# Reading an antibody interface with an anti-sigma factor antagonist

The starting design is an antibody Fv that sits on a largely helical face of an anti-sigma factor antagonist from Chlorobiales. All structures and binding effects described here are computed, not measured.

Target: MNSRQHHAKHFSSYVLFATQNDEDFISLTLNTQVSSSRAVIEVSGELWGGEQSQPLYNEVTRLLEAGQKEVVLNISNVFFANSSGVGLLIRLHVKAEKLGAKLIIANPTPNLKKVFETMNLTQVLHIESAAA

Starting design: VH: QVQLVQSGAEVKKPGASVKVSCKASGYTFTDYAMHWVRQAPGQGLEWMGWINTNNGDTNYAQKFQGRVTMTRDTSISTAYMELSRLRSDDTAVYYCARNLFPSRYVNLITFAYWGQGTLVTVSS VL: DIQMTQSPSSLSASVGDRVTITCRASQSVLSLLNWYQQKPGKAPKLLIYAVEFLQSGVPSRFSGSGSGTDFTLTISSLQPEDFATYYCQQNLGGIATFGQGTKVEIK

A model of the two together, with the target as the first chain:
């Protein structure tokens, strides 16, 4: 907890206050639509894991625990994910499997598709693209 | 309920081979990969590889390439691990272990069920 | 090659103590991290998979947390039957690697 609480930012008078309570806001927005066959979450922004991505974890968990059998994450507007963000997707996949449901990762950008391929995750995650 | 029952302890001389069996019950054998893990006396756990019990495909840890052969017989729900050209440092308990997830999830290696272990002693 | 390092290598604790065991990966393993318990003369037993999910039949005093490279197994109130060696295991890239183990002794 130490480094975060010490430094909100660099002030000219004292650098020890440059903790990240005003850490760069890293946006993540969700829009959930439930249809007769699946729930779809439109995800926009970046996935950094941890507290930043907790709203996504919570929303998927809510849908799965309410009995939804298919949850689709449309990530066509997600332009970055770090390793913690990708790890969160894996945990949500495992939670879905544990509950007899399926989490579908739809429409990754070229950058995210490369991340999934580089990390050898195309055999773990259910990834779908809007193909031809 | 899932059970994995392994063949009995073996004593071998250096240069010989050993083949350990693992008979599965309580689930559809061909739906889950079988893994092999060994543990030398007083040491930690070492993954050796897996076999896809449906199609027979294998993936071996690099350390064991060229010495290990994993096979299965689907008619009796039994997996086999054969280790050749044995050395004294191959003395270990050998475990079969079934993955928690079906075999199409080859990168979700989670050892949910274990056999009782087979002690293989290699001594001159 | 991903190396898994557990801390501590061994510990002694009293019944009722909160025990934590850490596992550090040499690179991110993307929540592909499991925990096992092994008692002397027995096969390992899966406790926790994918960082946080308790295997069926495992008591709720066991929990897991962490992300990226740093992971923790917690036993909230140590019981006499928790005497064992605990292993973390990663499986990034379809390869399983175990930590060296942490021996927990009951005082």
């Amino acid at each position: 907890m130490n480094s975060r609480q010490h430094h909100a930012k660099h002030f000219s008078s004292y650098v020890l206050f440059a903790t990240q309570n005003d850490e760069d806001f890293i946006s993540l927005t969700l829009n959930t639509q439930v249809s007769s066959s699946r729930a779809v979450i439109e995800v926009s922004g970046e996935l950094w894991g941890g507290e930043q991505s907790q709203p996504l974890y919570n929303e998927v968990t809510r849908l799965l625990e309410a009995g939804q059998k298919e949850v689709v994450l449309n990530i066509s507007n997600v332009f970055f994910a770090n390793s913690s963000g990708v790890g969160l997707l894996i945990r949500l996949h495992v939670k879905a499997e544990k509950l007899g449901a399926k989490l579908i990762i739809a429409n990754p950008t070229p950058n995210l598709k490369k991340v999934f391929e580089t990390m050898n995750l195309t055999q773990v995650l259910h990834i779908e693209s809007a193909a031809a | 309920q899932v059970q994995l029952v392994q063949s009995g302890a073996e004593v071998k001389k250096p240069g010989a081979s050993v083949k350990v069996s693992c008979k599965a019950s309580g689930y559809t054998f061909t739906d889950y990969a079988m893994h092999w893990v060994r543990q030398a006396p007083g040491q930690g756990l070492e993954w050796m590889g897996w076999i896809n019990t449906n199609n027979g495909d294998t993936n071996y840890a690099q350390k064991f390439q060229g010495r290990v052969t994993m096979t299965r017989d689907t008619s009796i729900s039994t997996a086999y691990m054969e280790l050749s050209r044995l050395r004294s440092d191959d003395t270990a308990v050998y475990y079969c272990a079934r993955n928690l997830f079906p075999s199409r999830y080859v990168n979700l290696i989670t050892f949910a069920y274990w056999g009782q272990g087979t002690l293989v002693t290699v001594s001159s | 090659d991903i190396q898994m390092t557990q801390s501590p290598s061994s510990l002694s604790a009293s019944v009722g103590d909160r025990v934590t065991i850490t596992c550090r990966a040499s690179q991110s393993v993307l929540s592909l991290l499991n925990w096992y318990q092994q008692k002397p003369g027995k096969a390992p037993k899966l406790l926790i998979y994918a960082v946080e999910f308790l295997q069926s039949g495992v008591p709720s005093r066991f929990s897991g947390s962490g992300s990226g490279t740093d992971f923790t197994l917690t036993i909230s109130s140590l019981q006499p039957e928790d005497f064992a060696t605990y292993y973390c295991q990663q499986n990034l890239g379809g390869i399983a690697t175990f930590g060296q183990g942490t021996k927990v002794e009951i005082k």

HC and LC mark the binder's heavy and light chains, and unmarked residues belong to the target. Numbering is sequential along each chain.

LC Leu30, LC Ser31 and LC Leu32 cover the target around Gly87 and Ile90, while LC CDR2 meets Arg91, Val94 and Lys98. HC CDR3 reaches from Val94 across to the stretch between Asn120 and His126.

## 1. What does LC Glu52Asp do?

This variant is predicted to bind far more weakly than the start. In LC CDR2, glutamate forms a salt bridge with Arg91 and a hydrogen bond with Tyr57. With aspartate, no reliable binding arrangement emerges. The charge is unchanged, so the shorter reach is the likely problem.

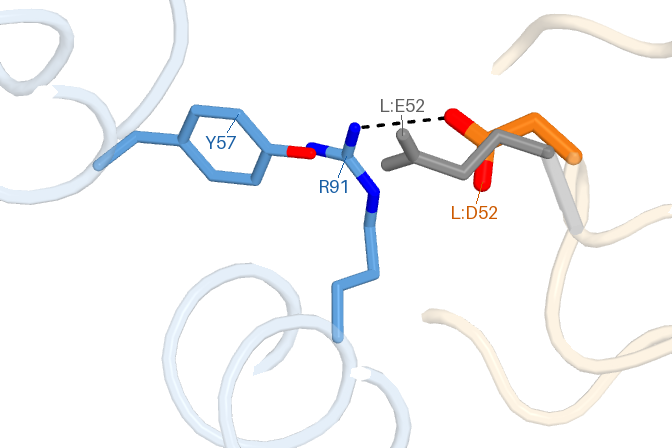
LC Glu52Asp is shown with the old side chain gray, the new one orange, and target Tyr57 and Arg91 blue. These views use one predicted model apiece and draw its polar contacts as dashes; the text follows the consensus of the predictions, so the two can differ.

## 2. How does HC Phe101Ala + HC Asn107Val fare?

The pair is predicted to be very harmful, and the antibody can no longer be placed with confidence. HC CDR3 gives up a ring that rests against Val94 and an amide that hydrogen-bonds to Gln123 and the Asn120 backbone. Either loss could be responsible.

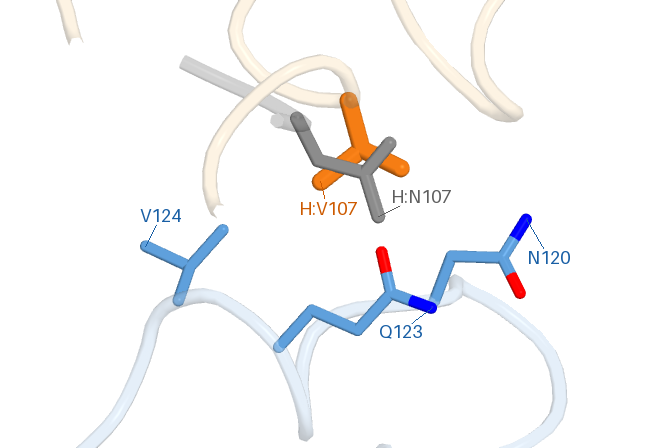
HC Asn107Val appears beside target Asn120, Gln123 and Val124.

## 3. What follows from LC Glu52Asp + LC Phe53Leu?

Binding is predicted to be much weaker, with no dependable model of the complex. Besides shortening the acid that pairs with Arg91, this removes a ring lying across Arg91, Val94 and Lys95. Aspartate alone already fares badly, so leucine's share is unknown.

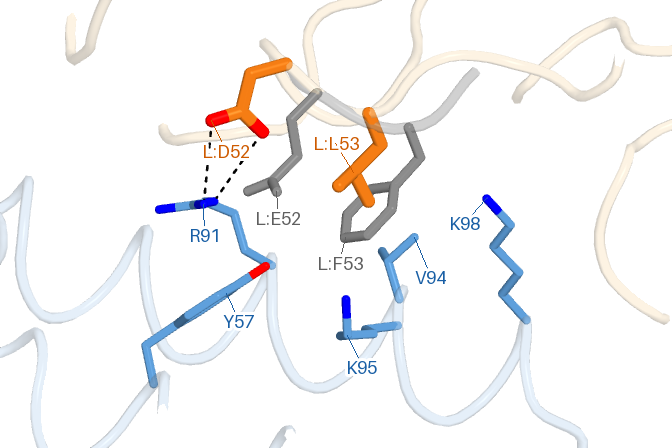
LC Glu52Asp + LC Phe53Leu is drawn with target Tyr57, Arg91, Val94, Lys95 and Lys98.

## 4. What is the effect of HC Leu108Thr?

The swap is predicted to be very harmful, leaving the start as the best design so far. Leucine in HC CDR3 leans on Val124, whereas threonine yields no trustworthy placement. A shorter, partly polar side chain probably covers this nonpolar spot poorly.

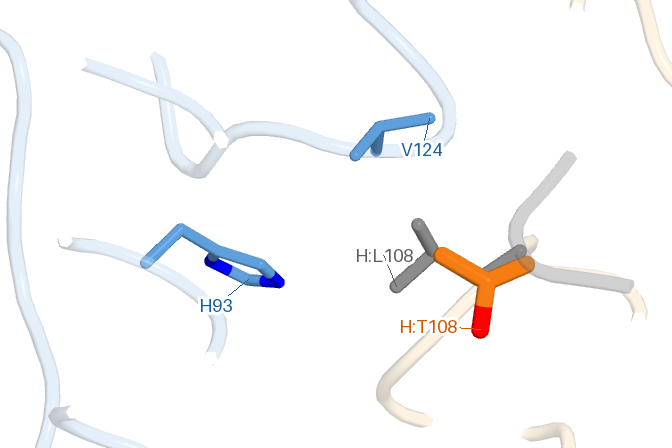
HC Leu108Thr is shown near target His93 and Val124.

## 5. What does HC Asn107Tyr + LC Ser31Ala do?

This variant is predicted to bind more tightly, and both swaps are carried forward. Tyrosine trades asparagine's hydrogen bonds to Asn120 and Gln123 for packing against Gln123. In LC CDR1, alanine gives up serine's hydrogen bond to the Gly87 backbone, stays against Gly87 and Arg91, and adds Ile90. A methyl group plausibly suits this close approach to the helix, but neither swap can be credited alone.

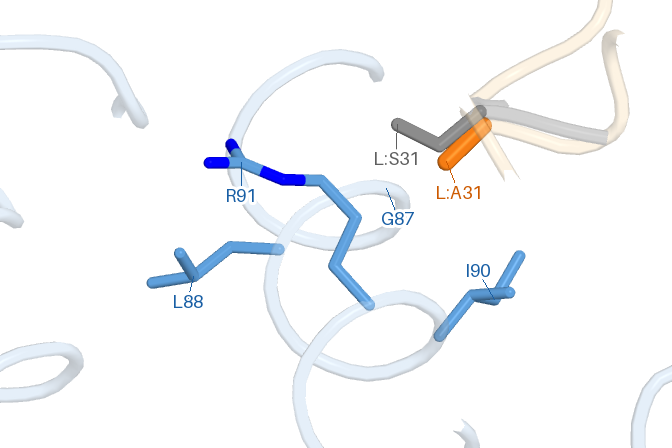
LC Ser31Ala faces target Gly87, Leu88, Ile90 and Arg91.

## 6. How does LC Leu32Ile + LC Leu54Ala fare?

The prediction is weaker binding than for the best design so far. Isoleucine still meets Ile90, but alanine only grazes Lys98, where the leucine's backbone makes a hydrogen bond. Farther off, HC Phe101 loses Val94, and HC Tyr105 stops packing against His93 and Glu97. One or both swaps may shift how the antibody sits.

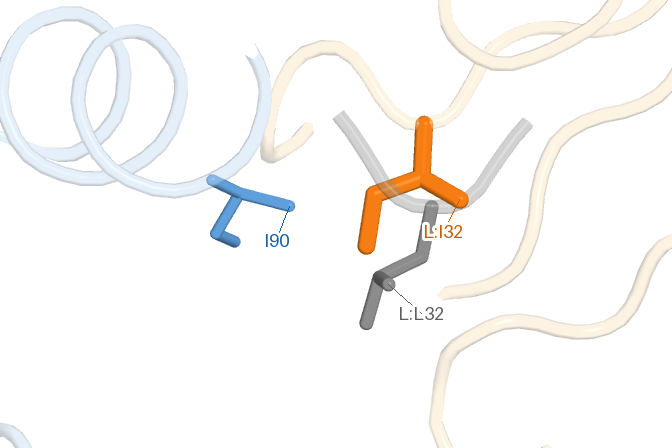
LC Leu32Ile is drawn next to target Ile90.

## 7. What follows from HC Thr53Pro?

The swap is predicted to be helpful and is kept. Neither residue at this HC CDR2 position touches the target consistently, and HC Tyr105 loses its hydrogen bond to His126, so the contacts do not explain the gain. Proline might act indirectly by stiffening its loop.

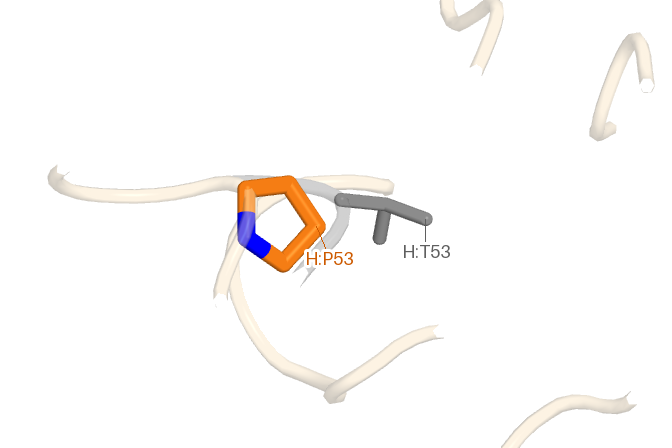
HC Thr53Pro is shown with no target residue near enough to draw.

## 8. What is the effect of HC Leu108Val?

Much weaker binding is predicted. In the best design so far, leucine spans Val94 and Val124, but valine reaches only Val124. HC Phe101 also loses Val94 and HC Tyr107 loses Asn120, and new contacts elsewhere with Val124 and Ser83 evidently do not compensate. Together with the threonine result, this suggests that length matters here even when the side chain is nonpolar.

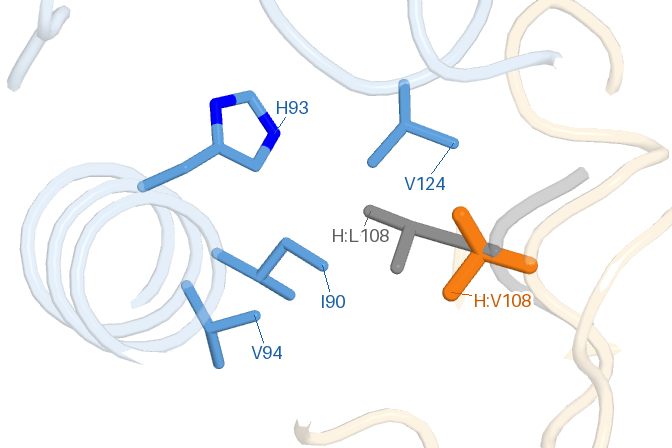
HC Leu108Val appears with target Ile90, His93, Val94 and Val124.

## 9. What does LC Leu30Ile do?

It is predicted to be harmful. Leucine sits among Ser83, Val86, Ile90, Met119 and Leu121, and isoleucine keeps all but Ser83, which gains a hydrogen bond from LC Ser28. Meanwhile HC Leu108 loses Val94, and LC Glu52 loses Tyr57. Branching nearer the backbone may fit this mostly hydrophobic patch less well.

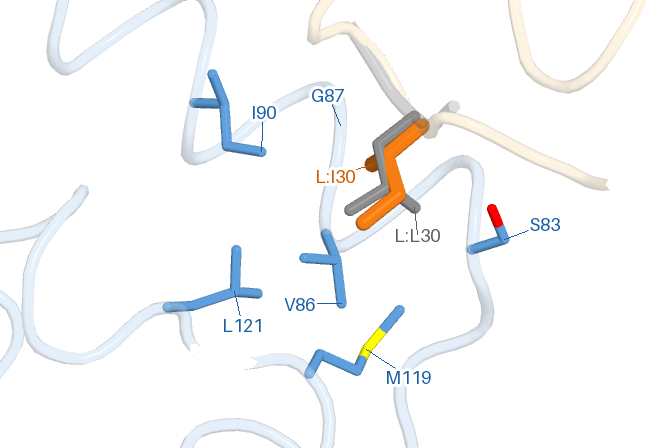
LC Leu30Ile is shown among target Ser83, Val86, Ile90, Met119 and Leu121.

## 10. How does HC Tyr107Gly fare?

The variant is predicted to bind more tightly and becomes the best design so far. Glycine gives up tyrosine's packing against Asn120 and Gln123 but keeps the backbone-to-backbone hydrogen bond with Gln123. LC Glu52 also loses its bond to Tyr57. These losses do not explain the improvement, though glycine's flexibility may let the loop pair with the target backbone under less strain.

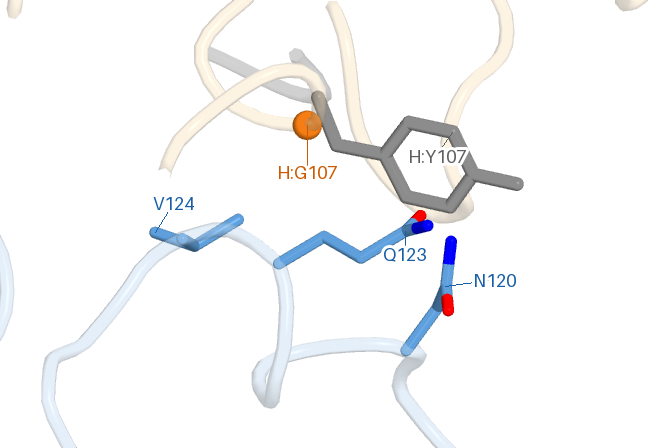
HC Tyr107Gly is drawn beside target Asn120, Gln123 and Val124.

## 11. What follows from LC Leu32Tyr?

This swap is predicted to be very harmful. Tyrosine keeps leucine's contact with Ile90 and adds Leu121 and Val124, while LC Glu52 regains Tyr57. However, HC Phe101 leaves Val94, and HC Arg104 loses the hydrogen bond and packing it makes with His126 in the best design so far. The larger ring may win local contact by displacing HC CDR3.

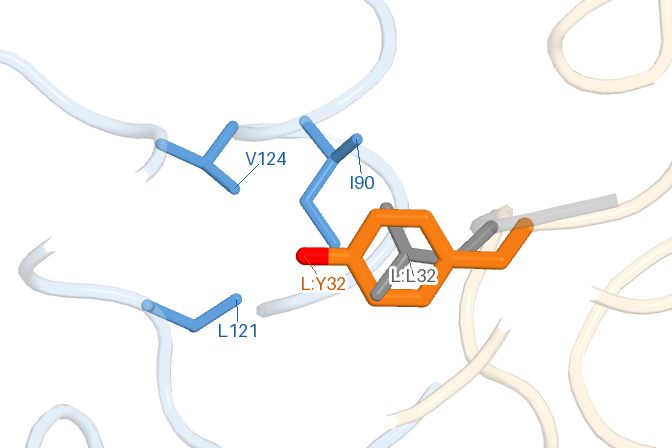
LC Leu32Tyr appears with target Ile90, Leu121 and Val124.

## 12. What is the effect of HC Gly107Arg + LC Ser28Gly?

The variant is predicted to bind far more weakly. Arginine rests against Asn120, but both this position and HC Val106 lose their backbone bonds to Gln123. HC Arg104 stops packing against His126, although HC Tyr105 picks up Val124. The LC swap removes only a glancing contact with Ser83. Disrupted backbone pairing seems the likelier cause, but the swaps are not tested separately.

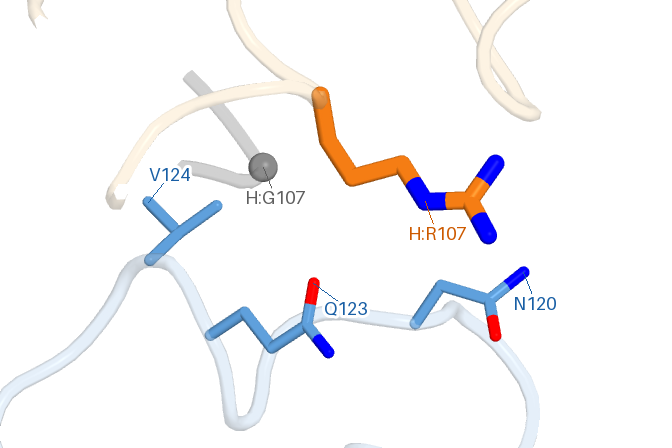
HC Gly107Arg is shown near target Asn120, Gln123 and Val124.

## 13. What does HC Arg104Asn do?

Binding is predicted to weaken. Arginine lies against His126 and hydrogen-bonds to it, whereas asparagine makes no lasting target contact, probably because it is too short. HC Tyr105 gains a bond to His126, but HC Val106 loses its backbone bond to Gln123 and HC Leu108 loses Val94.

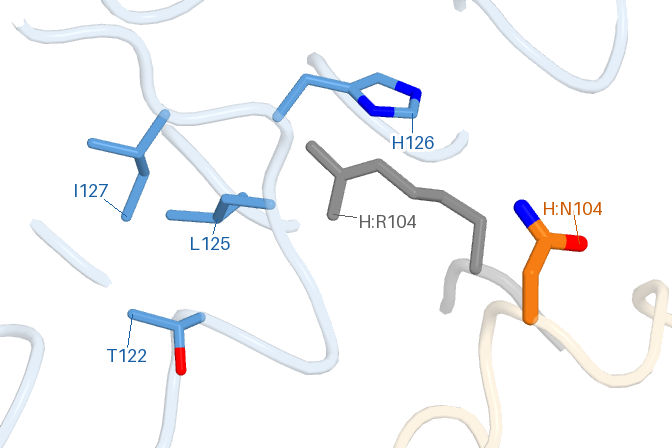
HC Arg104Asn is drawn with target Thr122, Leu125, His126 and Ile127.

## 14. How does HC Tyr105Thr + LC Phe53Tyr fare?

Together they are predicted to be harmful. HC Tyr105 covers His93, Leu125 and His126, while the smaller threonine merely brushes His93 and Gln123. The new LC tyrosine keeps Val94 and Lys95 and hydrogen-bonds to the Arg91 backbone, but no longer packs against Arg91 or Lys98. Backbone bonds from HC Val106 to Gln123 and LC Leu54 to Lys98 also disappear. Either swap could account for the decline.

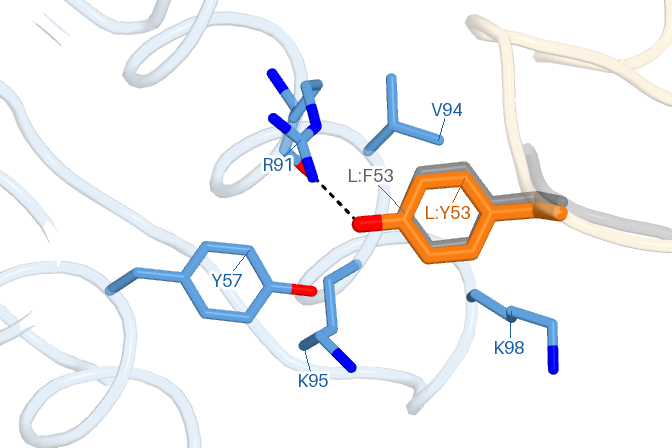
LC Phe53Tyr appears among target Tyr57, Arg91, Val94, Lys95 and Lys98.

## 15. What follows from HC Val106Asn + LC Phe53Leu?

This variant is predicted to bind more weakly. Asparagine hardly reaches Gln123, losing valine's packing and backbone bond there. Leucine retains Val94 and Lys95 but misses Arg91 and Lys98, perhaps for lack of the ring's breadth. HC Tyr105 loses His126, while LC Glu52 regains Tyr57. The effects of the two swaps cannot be separated.

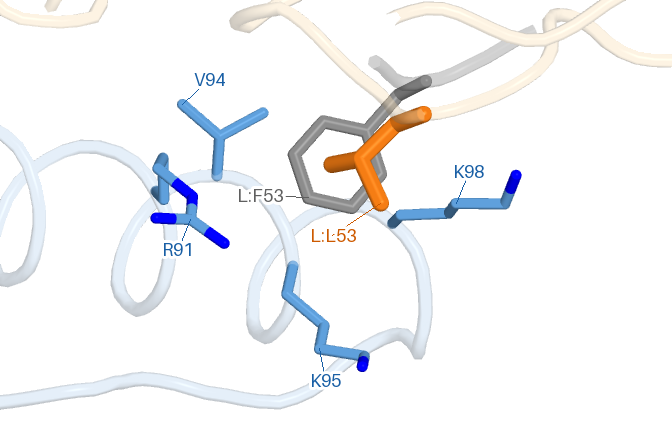
LC Phe53Leu is shown against target Arg91, Val94, Lys95 and Lys98.

## The final design and what this target wants

The best design overall is variant 10, which differs from the start by HC Thr53Pro + HC Asn107Gly + LC Ser31Ala. It is predicted to bind far more tightly than the start, with a confidently modelled interface.

Final design: VH: QVQLVQSGAEVKKPGASVKVSCKASGYTFTDYAMHWVRQAPGQGLEWMGWINPNNGDTNYAQKFQGRVTMTRDTSISTAYMELSRLRSDDTAVYYCARNLFPSRYVGLITFAYWGQGTLVTVSS VL: DIQMTQSPSSLSASVGDRVTITCRASQSVLALLNWYQQKPGKAPKLLIYAVEFLQSGVPSRFSGSGSGTDFTLTISSLQPEDFATYYCQQNLGGIATFGQGTKVEIK

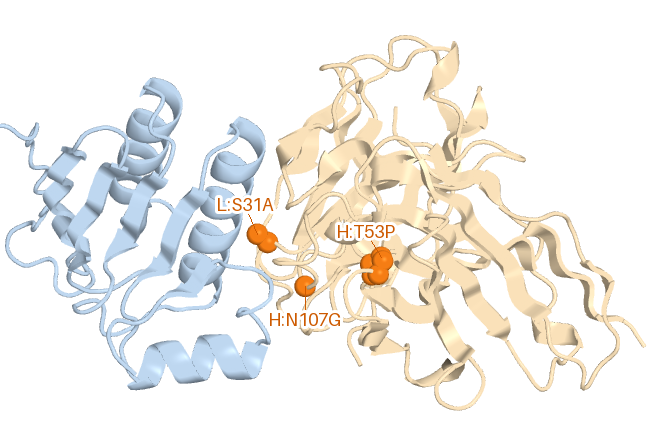
The final complex shows the target pale blue, the binder pale orange, and side chains that differ from the start as orange spheres.

The predictions favor closely fitted nonpolar cover over Ile90, Val94 and Val124. Leucine is preferred at LC 30, LC 32 and HC 108, alongside a small alanine at LC 31. The best design also keeps rings at HC 101, HC 105 and LC 53, though these and the alanine are tested only in paired swaps.

Around that core, the predictions favor long charged side chains: LC Glu52 for Arg91 and HC Arg104 for His126. The hydrogen bond to Tyr57 appears dispensable. They also favor HC Val106 and HC Gly107 pairing with the Gln123 backbone, and proline at HC 53 outside the contact surface.

By these predictions, the changes to avoid are shortening side chains that must reach, replacing interface leucines with beta-branched residues, and adding bulk at LC 32. A new local contact seems to be worth little when HC CDR3 loses its seat on the target.